The target is the serine/threonine-protein kinase RsbW from Nocardia, and the binder is a 90-residue minibinder.

Target sequence: MGEWTSQSSTETTTIGVRVPARLEQLTMLRALAETVALIADFAIDEVTDIRLALDEVATALILDAVPGSNIDCAFTYDENRMFVHVSSVATTESVVEQAGFGWHIVRTLTESIAAQQEPYDGALSGYPTVVDFTWVRGGADGG
Starting binder sequence: MTREEAEELADELADIAYDAQQKGDEKKLKKLHNKLKKLYEKLGYSGVDEYFNKYRNLPKEHIKYGFYGALRVLAKNGVKASEVKEAVNS

Co-folded model of the target and the binder:
Amino acid sequence: MGEWTSQSSTETTTIGVRVPARLEQLTMLRALAETVALIADFAIDEVTDIRLALDEVATALILDAVPGSNIDCAFTYDENRMFVHVSSVATTESVVEQAGFGWHIVRTLTESIAAQQEPYDGALSGYPTVVDFTWVRGGADGG
Amino acid sequence: MTREEAEELADELADIAYDAQQKGDEKKLKKLHNKLKKLYEKLGYSGVDEYFNKYRNLPKEHIKYGFYGALRVLAKNGVKASEVKEAVNS
């Protein structure tokens, strides 16, 4: 037995980005979500929905972000799922309420979605905010 | 409707909405939104008008994503693309 055994990677792969929390960054964030989903070998229809879910979450966070702050997006995937972690510094508590129709869209598209927010942080002039959502490969389609 | 059908229909709706916005045709835009809203209200959803209006001044592709997301909700509820087309054209 003189040859090296190749270890199968059952570990997750993570790729992420930090950009200014501004609407003009949505084009890049969409492209990243699409590219990661394609690399992760999701079906084309799934890629479109993953990109849509990311777009809805990022739009909501950017619209409520403290001016001059950043938004962070991290995509973690394996052979079964993608986990998306989006964080920003929010000016209000509205994100954790998840009350608007846009949030309903994300809940409809994703396996799960959760939002968490820390108390107001004076040093950041806002509420540290995280939204996590999960997409399961071959997840339920309305058809 | 399928994901593909929803995407195609979202392109069509985005074209209609964007054209109305560029021309300042608020009446046509309201009419489109009201016709779509009825489909969601029958299923018990609210807030659809506010959702579409939030994205009006964004680039056209973002308007498409707004419609696509809304249509995916209808797809998950068993609504067919033909039903949406009939509602919009009524």

Every structure and every outcome below is computed by a model rather than measured, so no change in binding described here has been confirmed by experiment.

The first variant carries one mutation, Y68L, in helix 4 of the binder. In the starting design, Tyr68 rests against the target's Thr48 and Leu52. Y68L, applied to this binder, yields a much tighter predicted binder of the target, and it becomes the current lead. Leu68 keeps the contact with Leu52 but gives up Thr48. A plausible reason is that a smaller, fully nonpolar side chain suits a leucine neighbor better than tyrosine does. Other contacts shift too: the binder's Lys54 and Lys76 now form salt bridges with the target's Glu56 and Asp49.

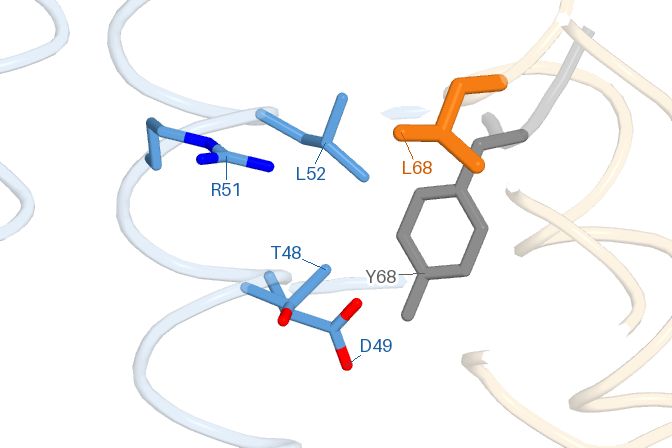
Y68L near the target's Thr48, Asp49, Arg51 and Leu52, with the old side chain in gray, the new one in orange and the target's residues in blue. Here and below, any dashes link polar atoms that lie close in one sampled model; the text goes by what most predictions agree on, which may be fewer bonds.

The next variant combines E7L in helix 1 with R72E in helix 4. In the current lead, Glu7 forms a salt bridge with the target's Arg51, while Arg72 pairs with Asp49 and lies against Leu52. Together, the E7L and R72E substitutions are predicted to reduce affinity for the target, so the lead stands. Leu7 has no lasting contact with the target, and Glu72 sits near Asp49 with the same negative charge. Lost charge pairing and new repulsion probably both contribute, though the variant cannot say which matters more.

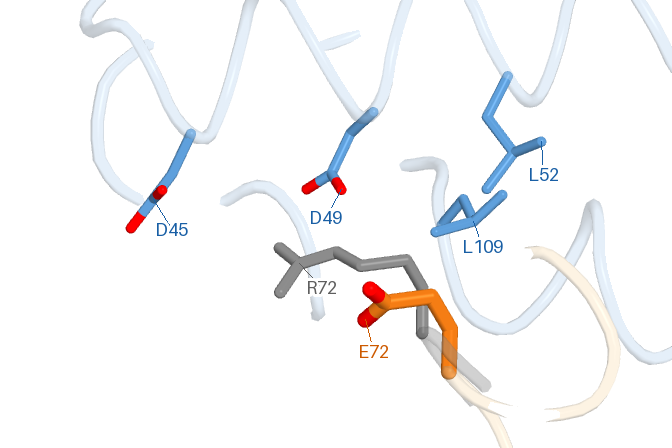
R72E near the target's Asp45, Asp49, Leu52 and Leu109.

Now Y55F in helix 3 is paired with Y65L in helix 4. Tyr55 hydrogen-bonds to the target's Glu56, and Tyr65 lies against Arg30 and Arg51. Predicted binding with Y55F and Y65L holds, and the current lead is kept. Phe55 loses the hydrogen bond and touches nothing on the target consistently, whereas Leu65 contacts Arg30, Leu52 and Asp55. The new nonpolar contact with Leu52 may offset what is lost at position 55, but the two effects are not separated.

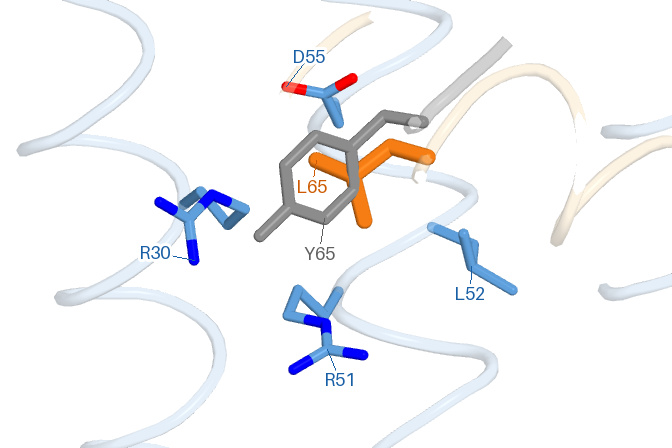
Y65L near the target's Arg30, Arg51, Leu52 and Asp55.

Two aliphatic swaps come next: V48L in helix 3 and L68V in helix 4. Val48 touches the target's Phe101, and Leu68 touches Leu52. Predicted affinity following V48L and L68V, with the current lead as reference, decreases, and the pair is dropped. Both new side chains keep the same partners, and Arg72 even gains a contact with Leu109. The contacts therefore do not explain the loss; a subtler mismatch in side-chain shape is possible.

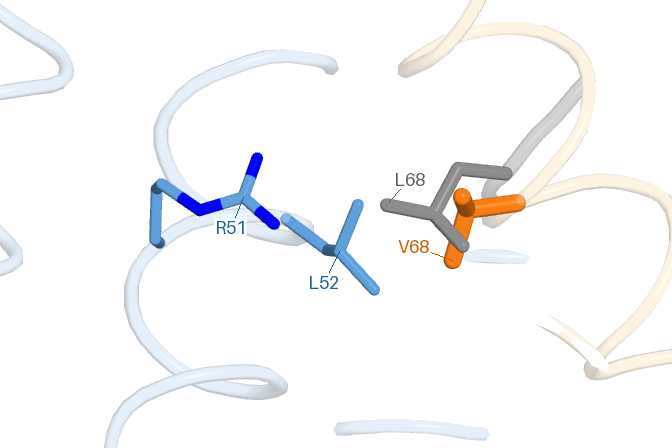
L68V near the target's Arg51 and Leu52.

The following variant makes two changes in helix 4, H62D and V73N. His62 contacts the target's Leu26 and hydrogen-bonds to Arg30, while Val73 sits against Ile105 and Thr108. The likely effect of H62D with V73N is that binding gets weaker, again only as a prediction, and the lead does not change. Asp62 forms a salt bridge with Arg30 but also lies close to the like-charged Asp55. Asn73 makes only glancing contacts with Phe101, His104, Ile105 and Thr108. Putting a polar side chain in a largely nonpolar spot is one likely cost, although the pair leaves the blame unassigned.

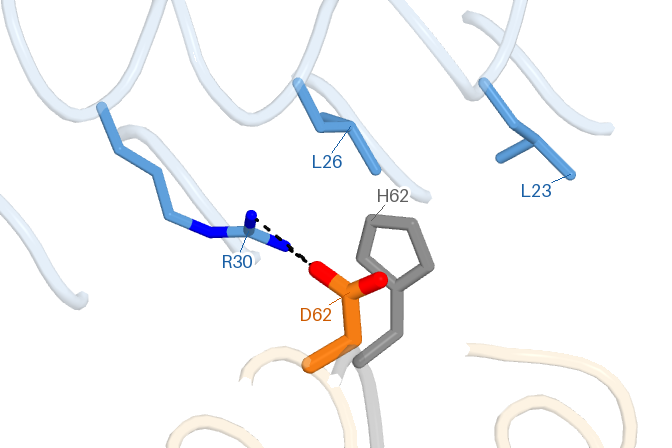
H62D near the target's Leu23, Leu26 and Arg30.

Y65K and R72N, both in helix 4, are tried together. In the lead, Tyr65 lies against the target's Arg30 and Arg51, and Arg72 pairs with Asp49 while contacting Leu52. Y65K and R72N, applied to this binder, yield a much looser predicted binder, and neither is carried forward. Lys65 forms a salt bridge with Glu56 and touches Asp55, but Asn72 does little more than graze Leu109. Asparagine is short and uncharged, so it probably cannot replace arginine's contacts, and the salt bridge gained at position 65 does not make up the difference.

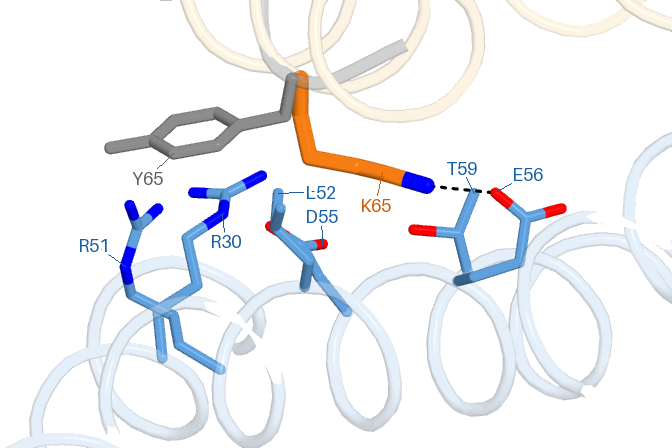
Y65K near the target's Arg30, Arg51, Leu52, Asp55, Glu56 and Thr59.

Next, R3W in helix 1 is combined with L68I in helix 4. Arg3 touches the target's Ile44, Asp45 and Thr48 and forms a salt bridge with Asp45; Leu68 contacts Leu52. The R3W and L68I substitutions together are expected to reduce affinity for the target, leaving the lead in place. Trp3 retains only the Thr48 contact, while Ile68 still meets Leu52. Tryptophan carries no charge to pair with Asp45, which may account for part of the drop.

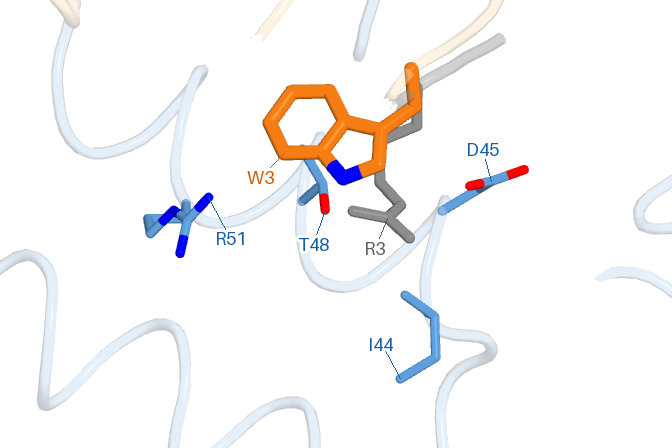
R3W near the target's Ile44, Asp45, Thr48 and Arg51.

The next pair is E7K in helix 1 and L58R in the loop before helix 4. Glu7 forms a salt bridge with the target's Arg51, and Leu58 nestles against Leu23 and Leu63. Predicted binding with E7K and L58R worsens, so both are set aside. Lys7 now faces Arg51 with the same positive charge, and Arg58 keeps Leu23 but loses Leu63. Repulsion at one site and a charged group in a leucine-lined spot at the other are both reasonable explanations.

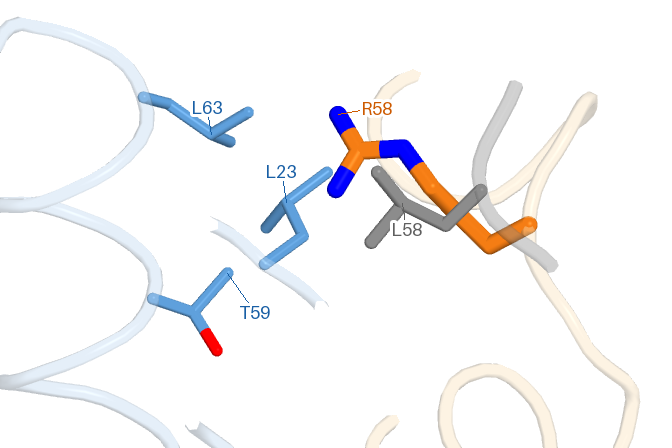
L58R near the target's Leu23, Thr59 and Leu63.

A single mutation follows, A70I in helix 4, where Ala70 lies against the target's Phe101. Predicted affinity following A70I, with the current lead as reference, decreases, and the alanine stays. Ile70 brushes only lightly against Phe101 and Ile105. Extra bulk evidently adds no firm contact here, and the likely inference is that this position has little room for a larger side chain.

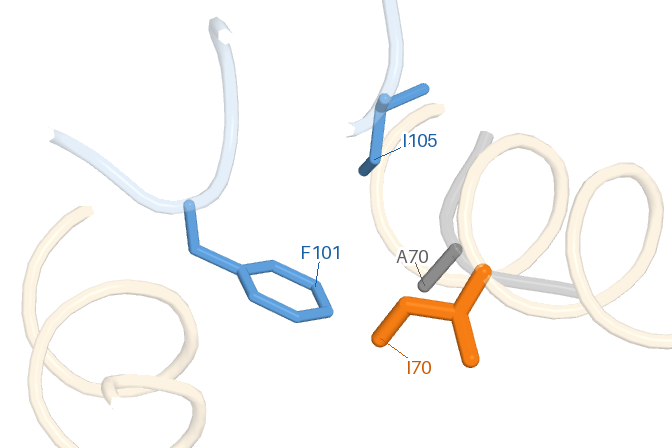
A70I near the target's Phe101 and Ile105.

G47L, in the loop before helix 3, is now joined with Y51Q in helix 3. Gly47 makes only slight contact with the target's Phe101. Tyr51 does far more, hydrogen-bonding to Glu56 and contacting Phe101, Gly102 and Ile105. The likely effect of G47L with Y51Q is that binding gets much weaker, by prediction, and the lead is unchanged. Leu47 does reach Phe101, but Gln51 keeps only Phe101 and adds Gly100, while the binder's Tyr45 and Val48 both lose Phe101. Replacing an aromatic side chain with a polar, nonaromatic one probably contributes, though G47L may share the blame.

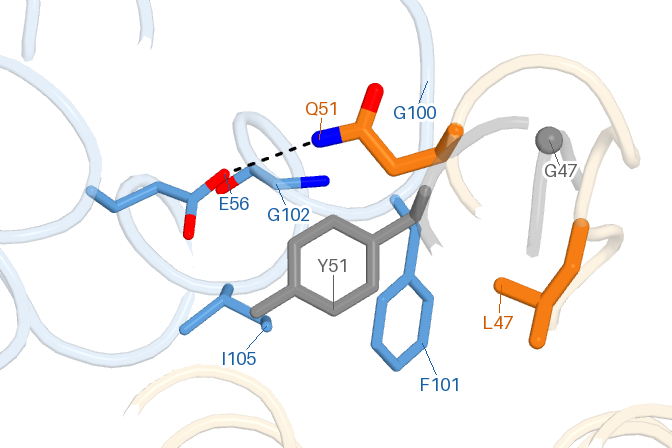
Y51Q and G47L near the target's Glu56, Gly100, Phe101, Gly102 and Ile105.

Y40F, in helix 2, removes a single hydroxyl group from a residue that sits against the target's Phe101. Y40F, applied to this binder, yields a predicted binder equivalent to the current lead, which is retained. Phe40 keeps the Phe101 contact. The aromatic ring seems to be what matters here, since the hydroxyl can go without a predicted penalty.

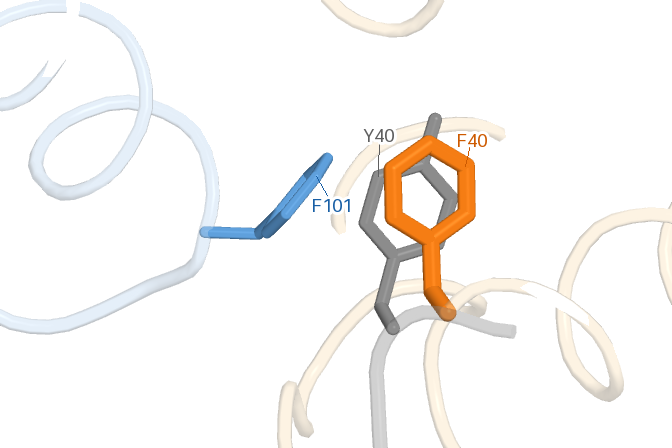
Y40F near the target's Phe101.

The next variant pairs Y51W in helix 3 with H62D in helix 4. Tyr51 hydrogen-bonds to the target's Glu56 and contacts Phe101, Gly102 and Ile105; His62 touches Leu26 and hydrogen-bonds to Arg30. The Y51W and H62D substitutions together are predicted to enhance affinity for the target, and this variant becomes the current lead. Trp51 keeps the hydrogen bond and the contacts with Phe101 and Ile105, while Asp62 forms a salt bridge with Arg30. A larger aromatic surface and an opposite charge facing arginine both make chemical sense, but their shares cannot be separated.

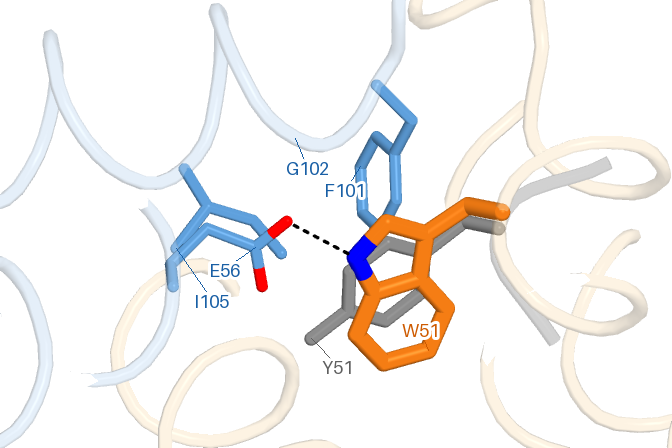
Y51W near the target's Glu56, Phe101, Gly102 and Ile105.

D15N alters helix 1 at a residue with no lasting contact with the target. Predicted binding with D15N holds, and the lead carries on without it. Asn15 makes no lasting contact either, so the change removes a negative charge at a place where the target probably does not feel it.

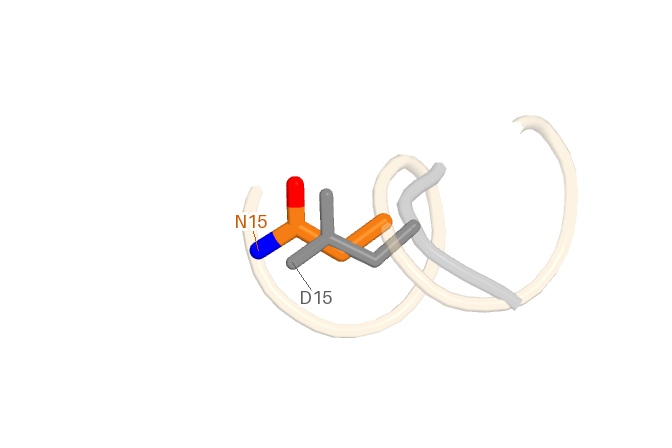
D15N, with no target residue close enough to be drawn.

L58M, in the loop before helix 4, is next combined with G69K in that helix. Leu58 contacts the target's Leu23, and Gly69 only skims Leu52 and Ile105. Predicted affinity following L58M and G69K, with the current lead as reference, increases, and both mutations are carried forward. Met58 touches Leu23 and Leu63. Lys69 forms salt bridges with Asp55 and Glu56 and also contacts Leu52 and Ile105, although Tyr55 loses its own contacts with Glu56 and Thr59. Placing a positive charge beside two acidic residues is a likely benefit, with L58M possibly helping.

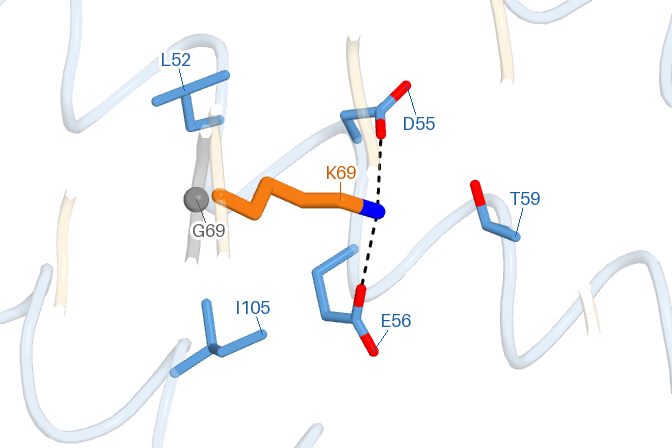
G69K near the target's Leu52, Asp55, Glu56, Thr59 and Ile105.

A20W in helix 1 is tested with D62N in helix 4. Ala20 has no lasting contact with the target, while Asp62 forms a salt bridge with Arg30. The likely effect of A20W with D62N is that predicted binding gets neither stronger nor weaker, so the lead stays. Trp20 also finds no lasting partner, and Asn62 replaces the salt bridge with a hydrogen bond to Arg30. That polar link may be enough to preserve the interaction.

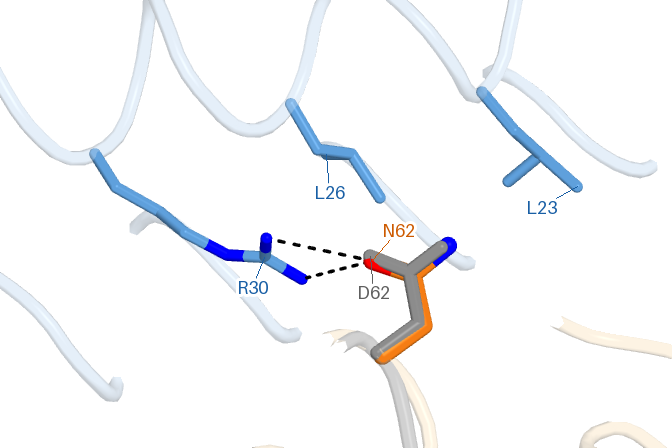
D62N near the target's Leu23, Leu26 and Arg30.

R72Q returns to helix 4, where Arg72 pairs with the target's Asp49 and contacts Leu52 and Leu109. R72Q, applied to this binder, yields a predicted binder equivalent to the current lead, which is kept. Gln72 loses the salt bridge but holds both leucines, and Arg3 now pairs with Asp49. Glutamine's length probably preserves the nonpolar contacts, making the charge at position 72 less critical.

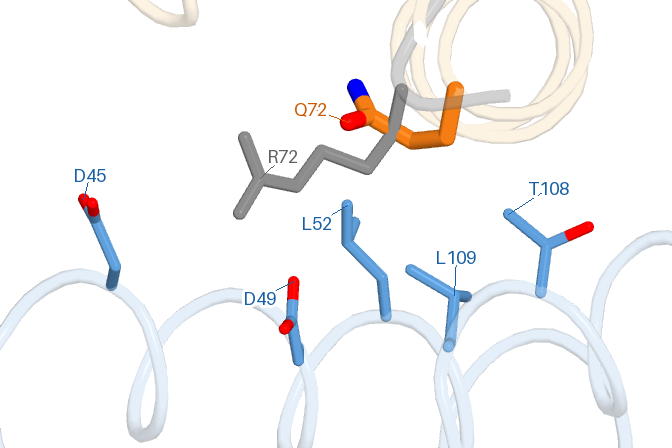
R72Q near the target's Asp45, Asp49, Leu52, Thr108 and Leu109.

Y45H, in the loop before helix 3, is combined with K76D in helix 4. Tyr45 contacts the target's Phe101 and His104; Lys76 forms a salt bridge with Asp49 and touches Thr108. The Y45H and K76D substitutions together are predicted to be neutral with respect to affinity, and the lead is not replaced. His45 keeps both contacts and adds a hydrogen bond to His104, while Asp76 retains only Thr108. The gain at one site may offset the lost charge pairing at the other, but the pair cannot show this.

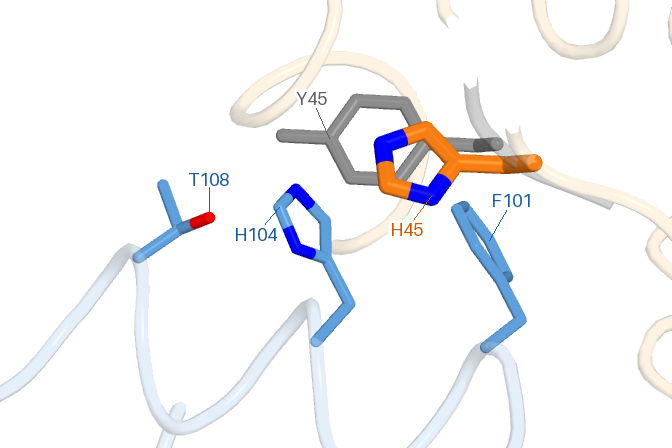
Y45H near the target's Phe101, His104 and Thr108.

The best design overall is therefore the lead carrying Y51W, L58M, H62D, Y68L and G69K, with predicted binding far stronger than that of the starting design.

Final binder sequence: MTREEAEELADELADIAYDAQQKGDEKKLKKLHNKLKKLYEKLGYSGVDEWFNKYRNMPKEDIKYGFLKALRVLAKNGVKASEVKEAVNS

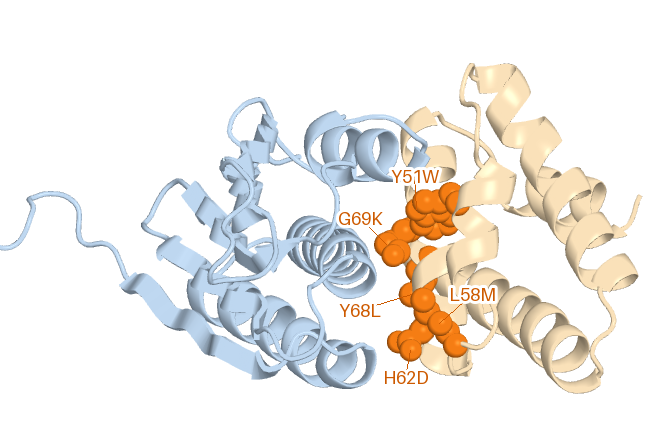
The whole final complex, with the target in pale blue, the binder in pale orange and the side chains that differ from the start as orange spheres.

Taken together, the predictions favor a binder that matches two kinds of surface on this target. Around Phe101, they favor aromatic side chains at positions 40 and 51 and a small one at position 70. Tyrosine and phenylalanine serve equally well at 40, tryptophan at 51 appears in a winning pair, and isoleucine at 70 is costly on its own. Near Leu52, leucine at position 68 is clearly better than tyrosine; valine and isoleucine appear only in weaker pairs. Position 58, beside Leu23 and Leu63, seems to want a nonpolar side chain such as methionine rather than arginine, though both were tested alongside other changes.

The charged surface calls for complementary partners. Lysine at position 69 suits Asp55 and Glu56, and arginine at position 3 suits Asp45. Position 72 tolerates glutamine, so length may matter more than charge there, but glutamate and asparagine both occur in losing pairs. Opposite Arg30, position 62 accepts aspartate or asparagine, and glutamate at position 7 is probably worth keeping opposite Arg51. A salt bridge is no guarantee, however: the pair that placed lysine at position 65 fared much worse. The predictions advise against like charges facing each other, bulk at position 70 and polar replacements in nonpolar spots, and they suggest little to gain from positions 15 and 20, which do not reach the target.